A nanobody against a Ruegeria STAS domain

The starting nanobody lay against a mostly helical face of its target, a STAS domain-containing protein from Ruegeria. All structures and binding outcomes here came from computation, not experiment.

Target: MEINVIQHDGYAQLVVTGRIDSSTAPQFEGALIGQLDGATTSTLVDMTAVDFVSSAGLRVFLMGAKKVKGTAAQMILCAMNDNIRNVFKMSGFDRILSIADSLEDGVGQVSS

Starting nanobody: EVQLVESGGGLVQAGGSLRLSCVASGIITNENLMAWYRQPPGNERDWVATILAEFLFYADSVKGRFTVSRDNAKNTLYLQMNSLEPEDTATYYCWDNDRNIWGQGTLVTVSS

Predicted structure:
């Protein structure tokens, strides 16, 4: 799993590549929570190249959502493939997380 | 192969309470994402509640009335349903995300 952070005017883009599973979730947690902690701008989690998300990975997204709750900053997930999108739907996560269909839509939501 | 078996359904008057159980034939840990769904007669299956580690979250229609919990020593997921309404009438299913398996369901009927 690789994680690259791209800083833009007004938001950060986390580009995640590969699998978010039990062995990689700690690395993902460090990167995501580190970016969200004390953040004054929104974070876009770019999932274009994510192949798999386990329950360990899903837990990290819940931690991220909790971190931004009640702040001006947002955490928006985008560009999930169909399999991952279905897991989020089945888990009820689409009811509690901000999800955009594409990278372009996600950028639109985090830009002021 | 792991199986899920729901029980505890039945007929109850409006305002009453029921506790549903979902027993897994395999090991359940806090790292397992599990959920309750319900299917009202003639309708699609609706998400009710999810449990993952310390995180519990609920559909708006049941929030404050239903509580999901888990006893890992007994490999059992619970749904405590209080202040039941006729609209809660449905077949209730438990779901294990990691194994992608469903139980056979338990019928709850709430009479006015």
């Amino acid at each position: 799993m690789e994680i690259n952070v791209i800083q833009h005017d007004g938001y950060a883009q986390l580009v995640v590549t590969g699998r978010i599973d039990s062995s990689t979730a700690p690395q993902f947690e460090g990167a995501l929570i580190g970016q969200l902690d004390g953040a004054t701008t929104s974070t876009l989690v770019d999932m274009t190249a994510v192949d798999f998300v386990s329950s360990a990975g899903l837990r990290v997204f819940l931690m991220g959502a909790k971190k931004v709750k009640g702040t001006a900053a947002q955490m928006i997930l985008c560009a999930m493939n169909d399999n991952i999108r279905n897991v989020f739907k089945m888990s009820g996560f689409d009811r509690i997380l901000s999800i955009a269909d594409s990278l372009e839509d996600g950028v639109g939501q985090v830009s002021s | 192969e792991v199986q899920l078996v729901e029980s505890g359904g039945g007929l109850v008057q409006a305002g009453g309470s029921l506790r549903l159980s979902c027993v897994a034939s395999g090991i359940i840990t806090n790292e397992n994402l599990m959920a309750w769904y319900r299917q009202p007669p003639g309708n699609e299956r609706d998400w009710v509640a999810t449990i993952l580690a310390e995180f519990l979250f609920y559909a708006d229609s049941v929030k404050g009335r239903f509580t999901v919990s888990r006893d890992n020593a007994k490999n059992t997921l619970y749904l405590q349903m209080n202040s039941l309404e006729p609209e809660d009438t449905a077949t209730y299913y438990c779901w294990d995300n990691d194994r992608n398996i469903w139980g056979q369901g338990t019928l709850v009927t709430v009479s006015s």

Numbering is sequential along each chain, with no antibody scheme. In CDR2, L52, F55 and F57 covered a largely hydrophobic patch around target L58, L62, F93 and I96, while E54 paired with target R59. Nanobody L33, in CDR1, rested on target S91 and F93, and nanobody Y37, W95 and W102 gathered around target M90. In CDR3, N97 and D98 hydrogen-bonded to target S55.

Every mutation was in the nanobody, and each variant was made from and compared with the parent, the best design so far.

1. L52F, F55A, F57T and D98A replaced the CDR2 side chains covering target L58, R59, L62 and F93, and an aspartate bonded to target S55. The variant ranked far lower and could not be placed reliably. Stripping both aromatic rings from the patch may have contributed.

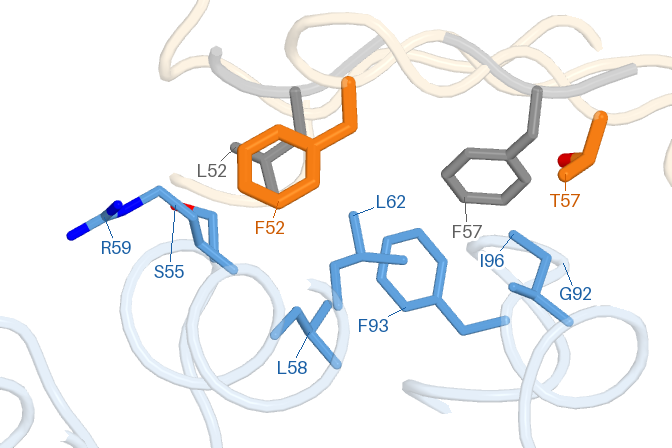
L52F and F57T near target L58, R59, L62 and F93, with old side chains gray, new ones orange and target residues blue. Dashes in these pictures mark polar contacts in a single prediction; the discussion ignores those that don't recur across predictions.

2. E31D, A53D, F57L and D98N came next. E31 and A53 had only grazed target S55 and R59, respectively; F57 had lain on the hydrophobic patch, and D98 had bonded to target S55. The set was predicted to improve binding and became the parent. D53 formed a salt bridge with target R59, the D31 backbone bonded to target S55, and L57 kept most of the old packing. These gains, with a W47 bond to the target S91 backbone, plausibly outweighed the loss of CDR3's bonds to target S55.

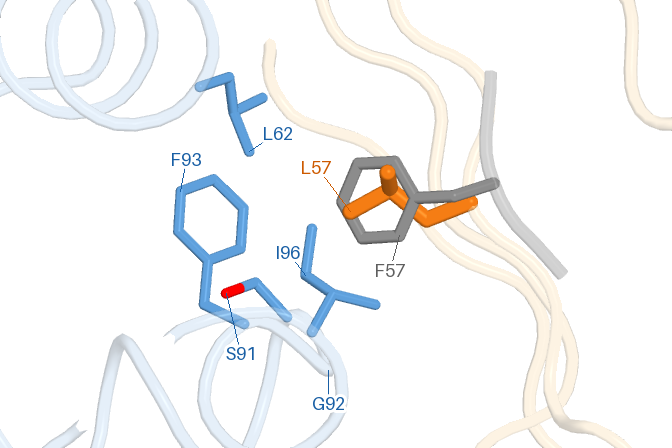
F57L beside target L62, F93 and I96.

3. D31E, T50I, L52F and E54V altered residues that bonded to target S55 and S91, packed on target L58 and paired with target R59. Predicted binding fell sharply, and no dependable pose emerged. Isoleucine lacks threonine's hydroxyl and valine cannot form a salt bridge, so lost polar contacts were one possible cause.

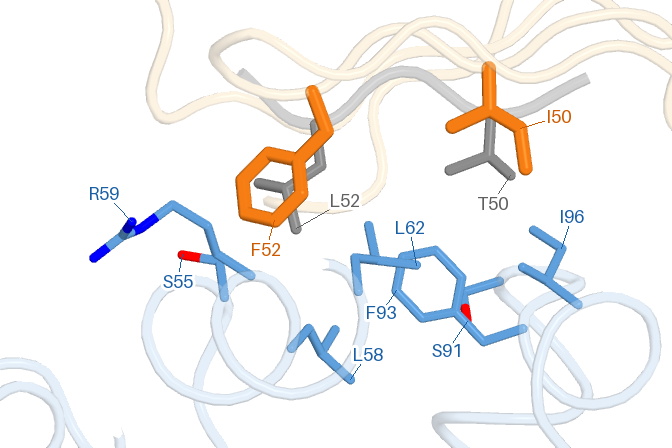
L52F and T50I near target L58, R59 and S91.

4. L52M, F55Y, L57H and W95M changed three residues on the hydrophobic patch and a tryptophan against target M90. This variant ranked far below the parent, with its placement uncertain. Added polarity over a greasy surface may have hurt, as may losing the tryptophan.

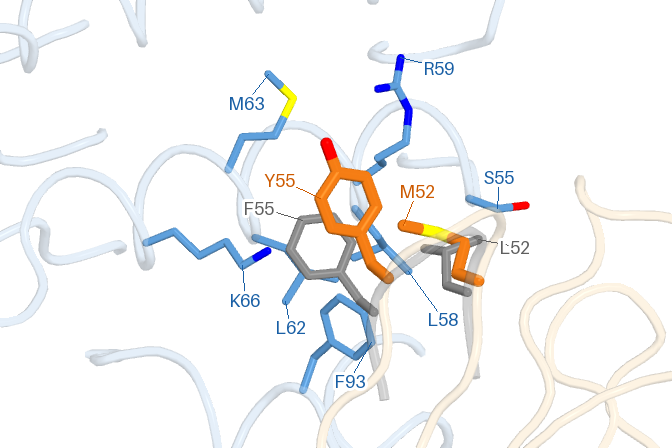
L52M and F55Y near target L58, R59, L62 and M63.

5. D31E, D53Q, L57F and N97P involved the backbone bond to target S55, the salt bridge to target R59, a leucine on the patch and an asparagine skimming target L58 and V87. They were predicted to impair binding severely. F57 regained its original contacts and Q53 hydrogen-bonded to target R59, but residue 31 and W47 lost their bonds. Proline may also have constrained CDR3.

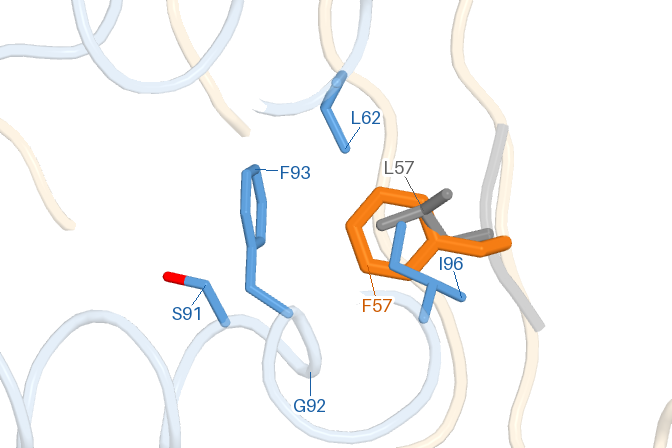
L57F beside target L62, G92, F93 and I96.

6. T50G, L52Q, D53R and L57I reworked CDR2 where it met target S91, L58, R59 and I96. The ranking dropped steeply. Q52 bonded to the target S55 backbone but left target L58, G50 lost the bond to target S91, and R53 put a positive charge beside target R59. Repulsion and lost anchoring probably both counted.

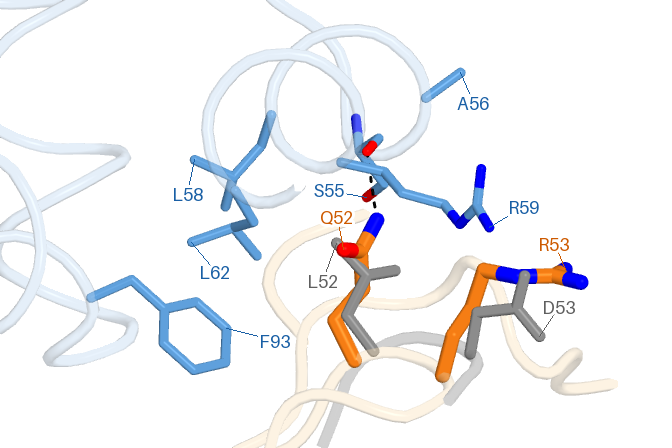
L52Q and D53R near target S55, L58 and R59.

7. L52A, F55I, L57M and W95F replaced side chains packed around target L58, L62 and M90. The variant ranked much lower and yielded no trustworthy pose. All the replacements were nonpolar, suggesting that size and shape mattered as well as hydrophobicity.

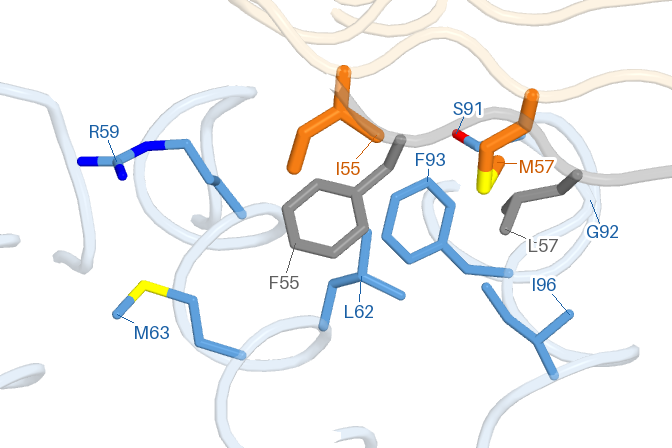
L57M and F55I near target L62, M63, F93 and I96.

8. L52E, D53A, E54Y and F55W changed four consecutive residues, all touching target R59. Binding was predicted to be far weaker, and the model could not settle on a position. Removing both acidic partners of that arginine while bringing a charge near target L58 could explain it.

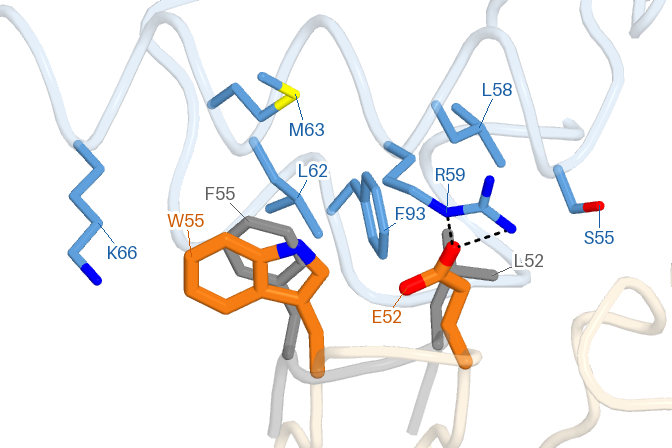
F55W and L52E near target L58, R59, L62 and M63.

9. D31S, L33F, L52V and E54P affected contacts with target S55, S91 and F93, L58, and R59, respectively. The result ranked well below the parent. F33 reached target L58, but V52 no longer did, and both salt bridges to target R59 vanished, including that of the unchanged D53. The proline or the bulkier residue 33 may have displaced CDR2.

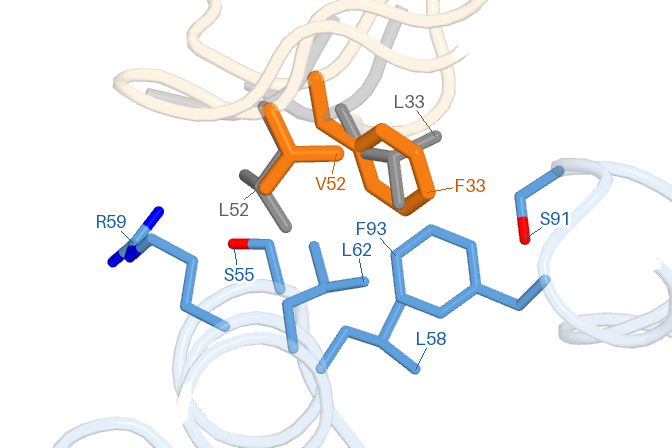
L33F and L52V near target L58, R59, S91 and F93.

10. D53W alone replaced an aspartate that packed and formed a salt bridge with target R59. It was predicted to improve binding and was carried forward. The tryptophan kept the packing without the salt bridge. A broad aromatic ring suits arginine's flat, charged end and aliphatic stem, which apparently more than repaid the lost charge pair.

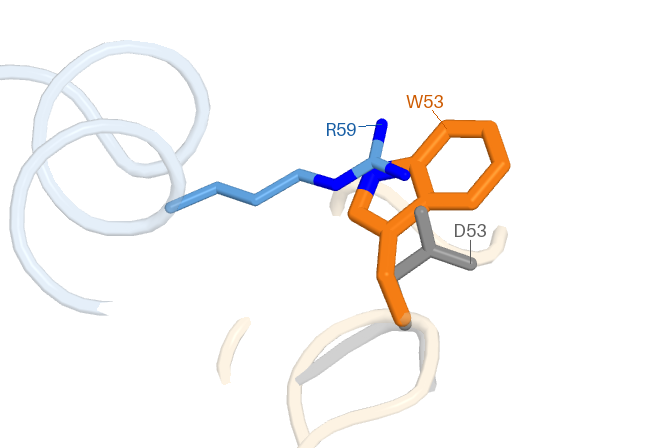
D53W beside target R59.

11. L33Y alone changed a leucine lying against target L58, S91 and F93. The variant ranked far lower. Tyrosine touched the same residues, while nanobody T50 lost its packing on target S91. So small a difference did not fully explain the drop, though the space may have been too tight for the ring or unsuited to its hydroxyl.

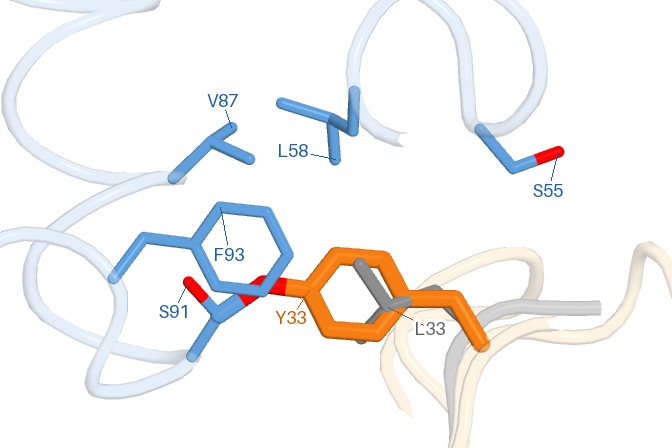
L33Y among target L58, S91 and F93.

12. E54R, F55D, L57S and N98V replaced the acid paired with target R59, two residues on the patch and an asparagine bonded to target S55. Predicted binding suffered badly. D55 found a salt bridge with target K66, but S57 scarcely reached the patch, and R54 and V98 made no lasting contact. The new charge pair seemed poor compensation for lost hydrophobic cover.

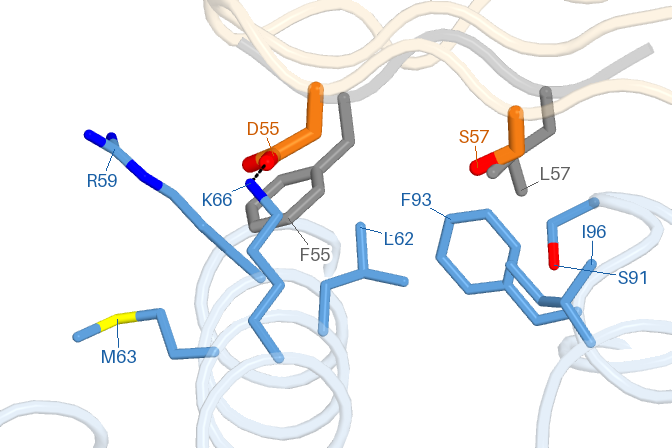
F55D and L57S near target L62, K66, F93 and I96.

13. T50V, L52R, F55H and L57V changed the threonine bonded to target S91 and the CDR2 residues spanning target L58 to I96. The variant fell far down the ranking, without a credible pose. Arginine at 52 would have faced hydrophobic target L58 and positive target R59, probably a poor fit to both.

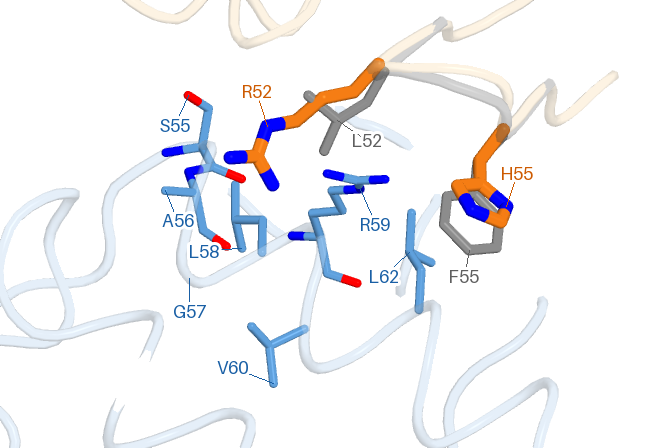
L52R and F55H near target L58, R59 and L62, with the variant laid onto the parent's pose.

14. L33A, E54R, F55Y and L57I altered the leucine against target S91 and F93, the acid paired with target R59, and two residues on the patch. Together they were predicted to impair binding greatly. Y55 and I57 retained much of the packing, and the A33 backbone bonded to target S55. Losing the leucine's bulk and reversing the charge near target R59 were the likelier costs.

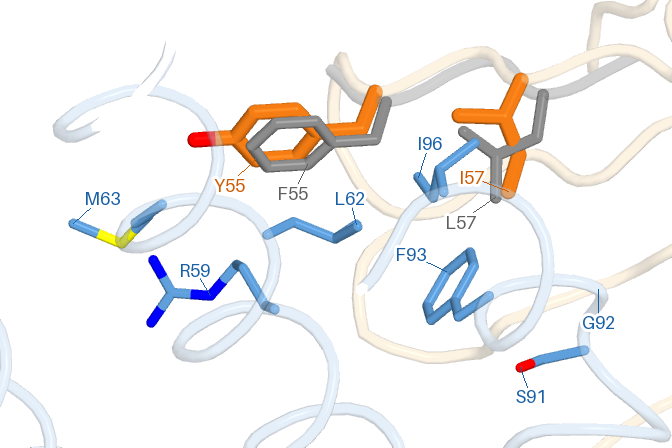
F55Y and L57I near target L62, M63, F93 and I96.

15. E54D, L56T, N97L and N98D followed. E54 had paired with target R59, L56 had made no stable contact, N97 had brushed target L58 and V87, and N98 had bonded to target S55. The variant ranked higher and became the parent. D98 bonded to both the side chain and backbone of target S55, the L33 backbone bonded there too, and L97 packed on target S54. Nanobody F55 shifted toward target F93 and I96, while D54 and T56 had no stable contacts. The firmer hold around target S55 probably helped, although no mutation was tested separately.

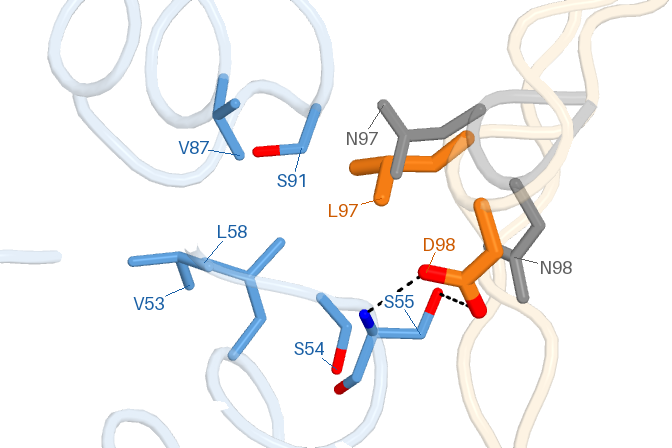
N97L and N98D near target S54, S55, L58 and V87.

16. D31L, L33M, W95E and D98A changed three residues near target S55 and the tryptophan on target M90. Predicted binding was much poorer, and the pose was unreliable. Alanine could not supply the aspartate's hydrogen bonds, and glutamate was an unlikely partner for methionine.

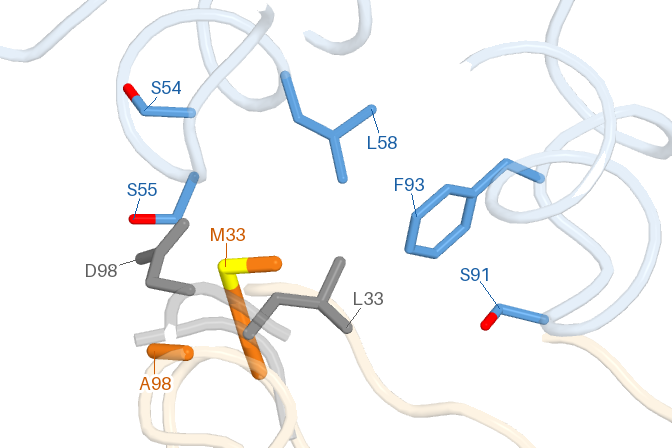
L33M and D98A near target S55, S91 and F93.

17. D31A, L33D, L57I and D98K replaced three residues near target S55 and a leucine on target G92 and I96. The variant ranked far lower, and its pose shifted. D33 bonded to target S55 but gave up target S91 and F93, K98 made no persistent contact, and nanobody F55 left target F93 and I96. Losing both the leucine at 33 and the aspartate's bonds probably loosened the fit.

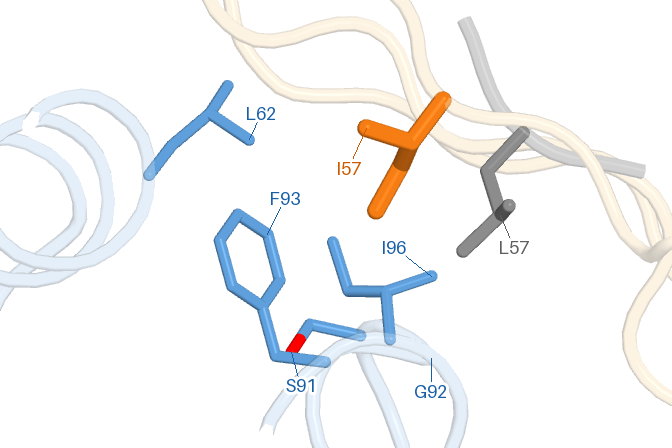
L57I beside target L62, F93 and I96.

Variant 15 was the best overall. Carrying E31D, A53W, E54D, L56T, F57L and N97L, with D98 restored, it ranked far above the start and had a confidently predicted interface.

Final nanobody: EVQLVESGGGLVQAGGSLRLSCVASGIITNDNLMAWYRQPPGNERDWVATILWDFTLYADSVKGRFTVSRDNAKNTLYLQMNSLEPEDTATYYCWDLDRNIWGQGTLVTVSS

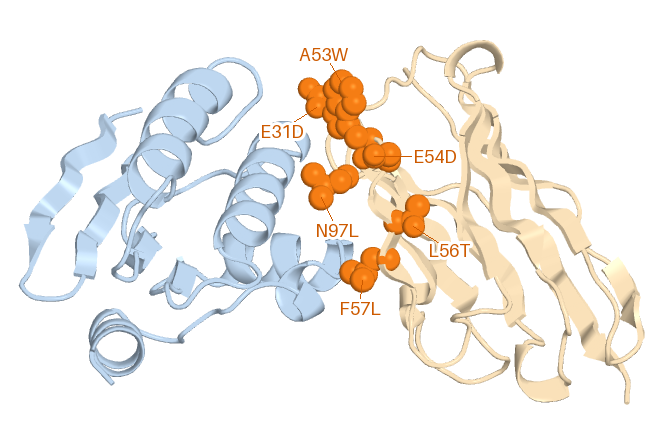
The final complex, with the target pale blue, the nanobody pale orange and side chains that differ from the start as orange spheres.

For this target, the predictions favor hydrophobic cover with a few well-placed hydrogen bonds. Nanobody L33, L52, F55 and L57 covered the patch around target L58, L62, F93 and I96. Nanobody Y37, W95 and W102 packed on target M90, and Y37 and T50 bonded to the backbone of target M90 and S91, respectively. Every variant that changed L33, T50, L52, F55 or W95 ranked far lower, although only L33Y was tested alone.

At nanobody position 53, tryptophan was favored over aspartate against target R59, and the best design needed no salt bridge there. Around target S55, the favored combination was aspartate at nanobody 98 with leucine at 97. The predictions argue against tyrosine at 33 and, less certainly because mutations came in groups, against polar or very small residues over the patch, positive charge near target R59, and side chains at 98 that cannot bond to target S55.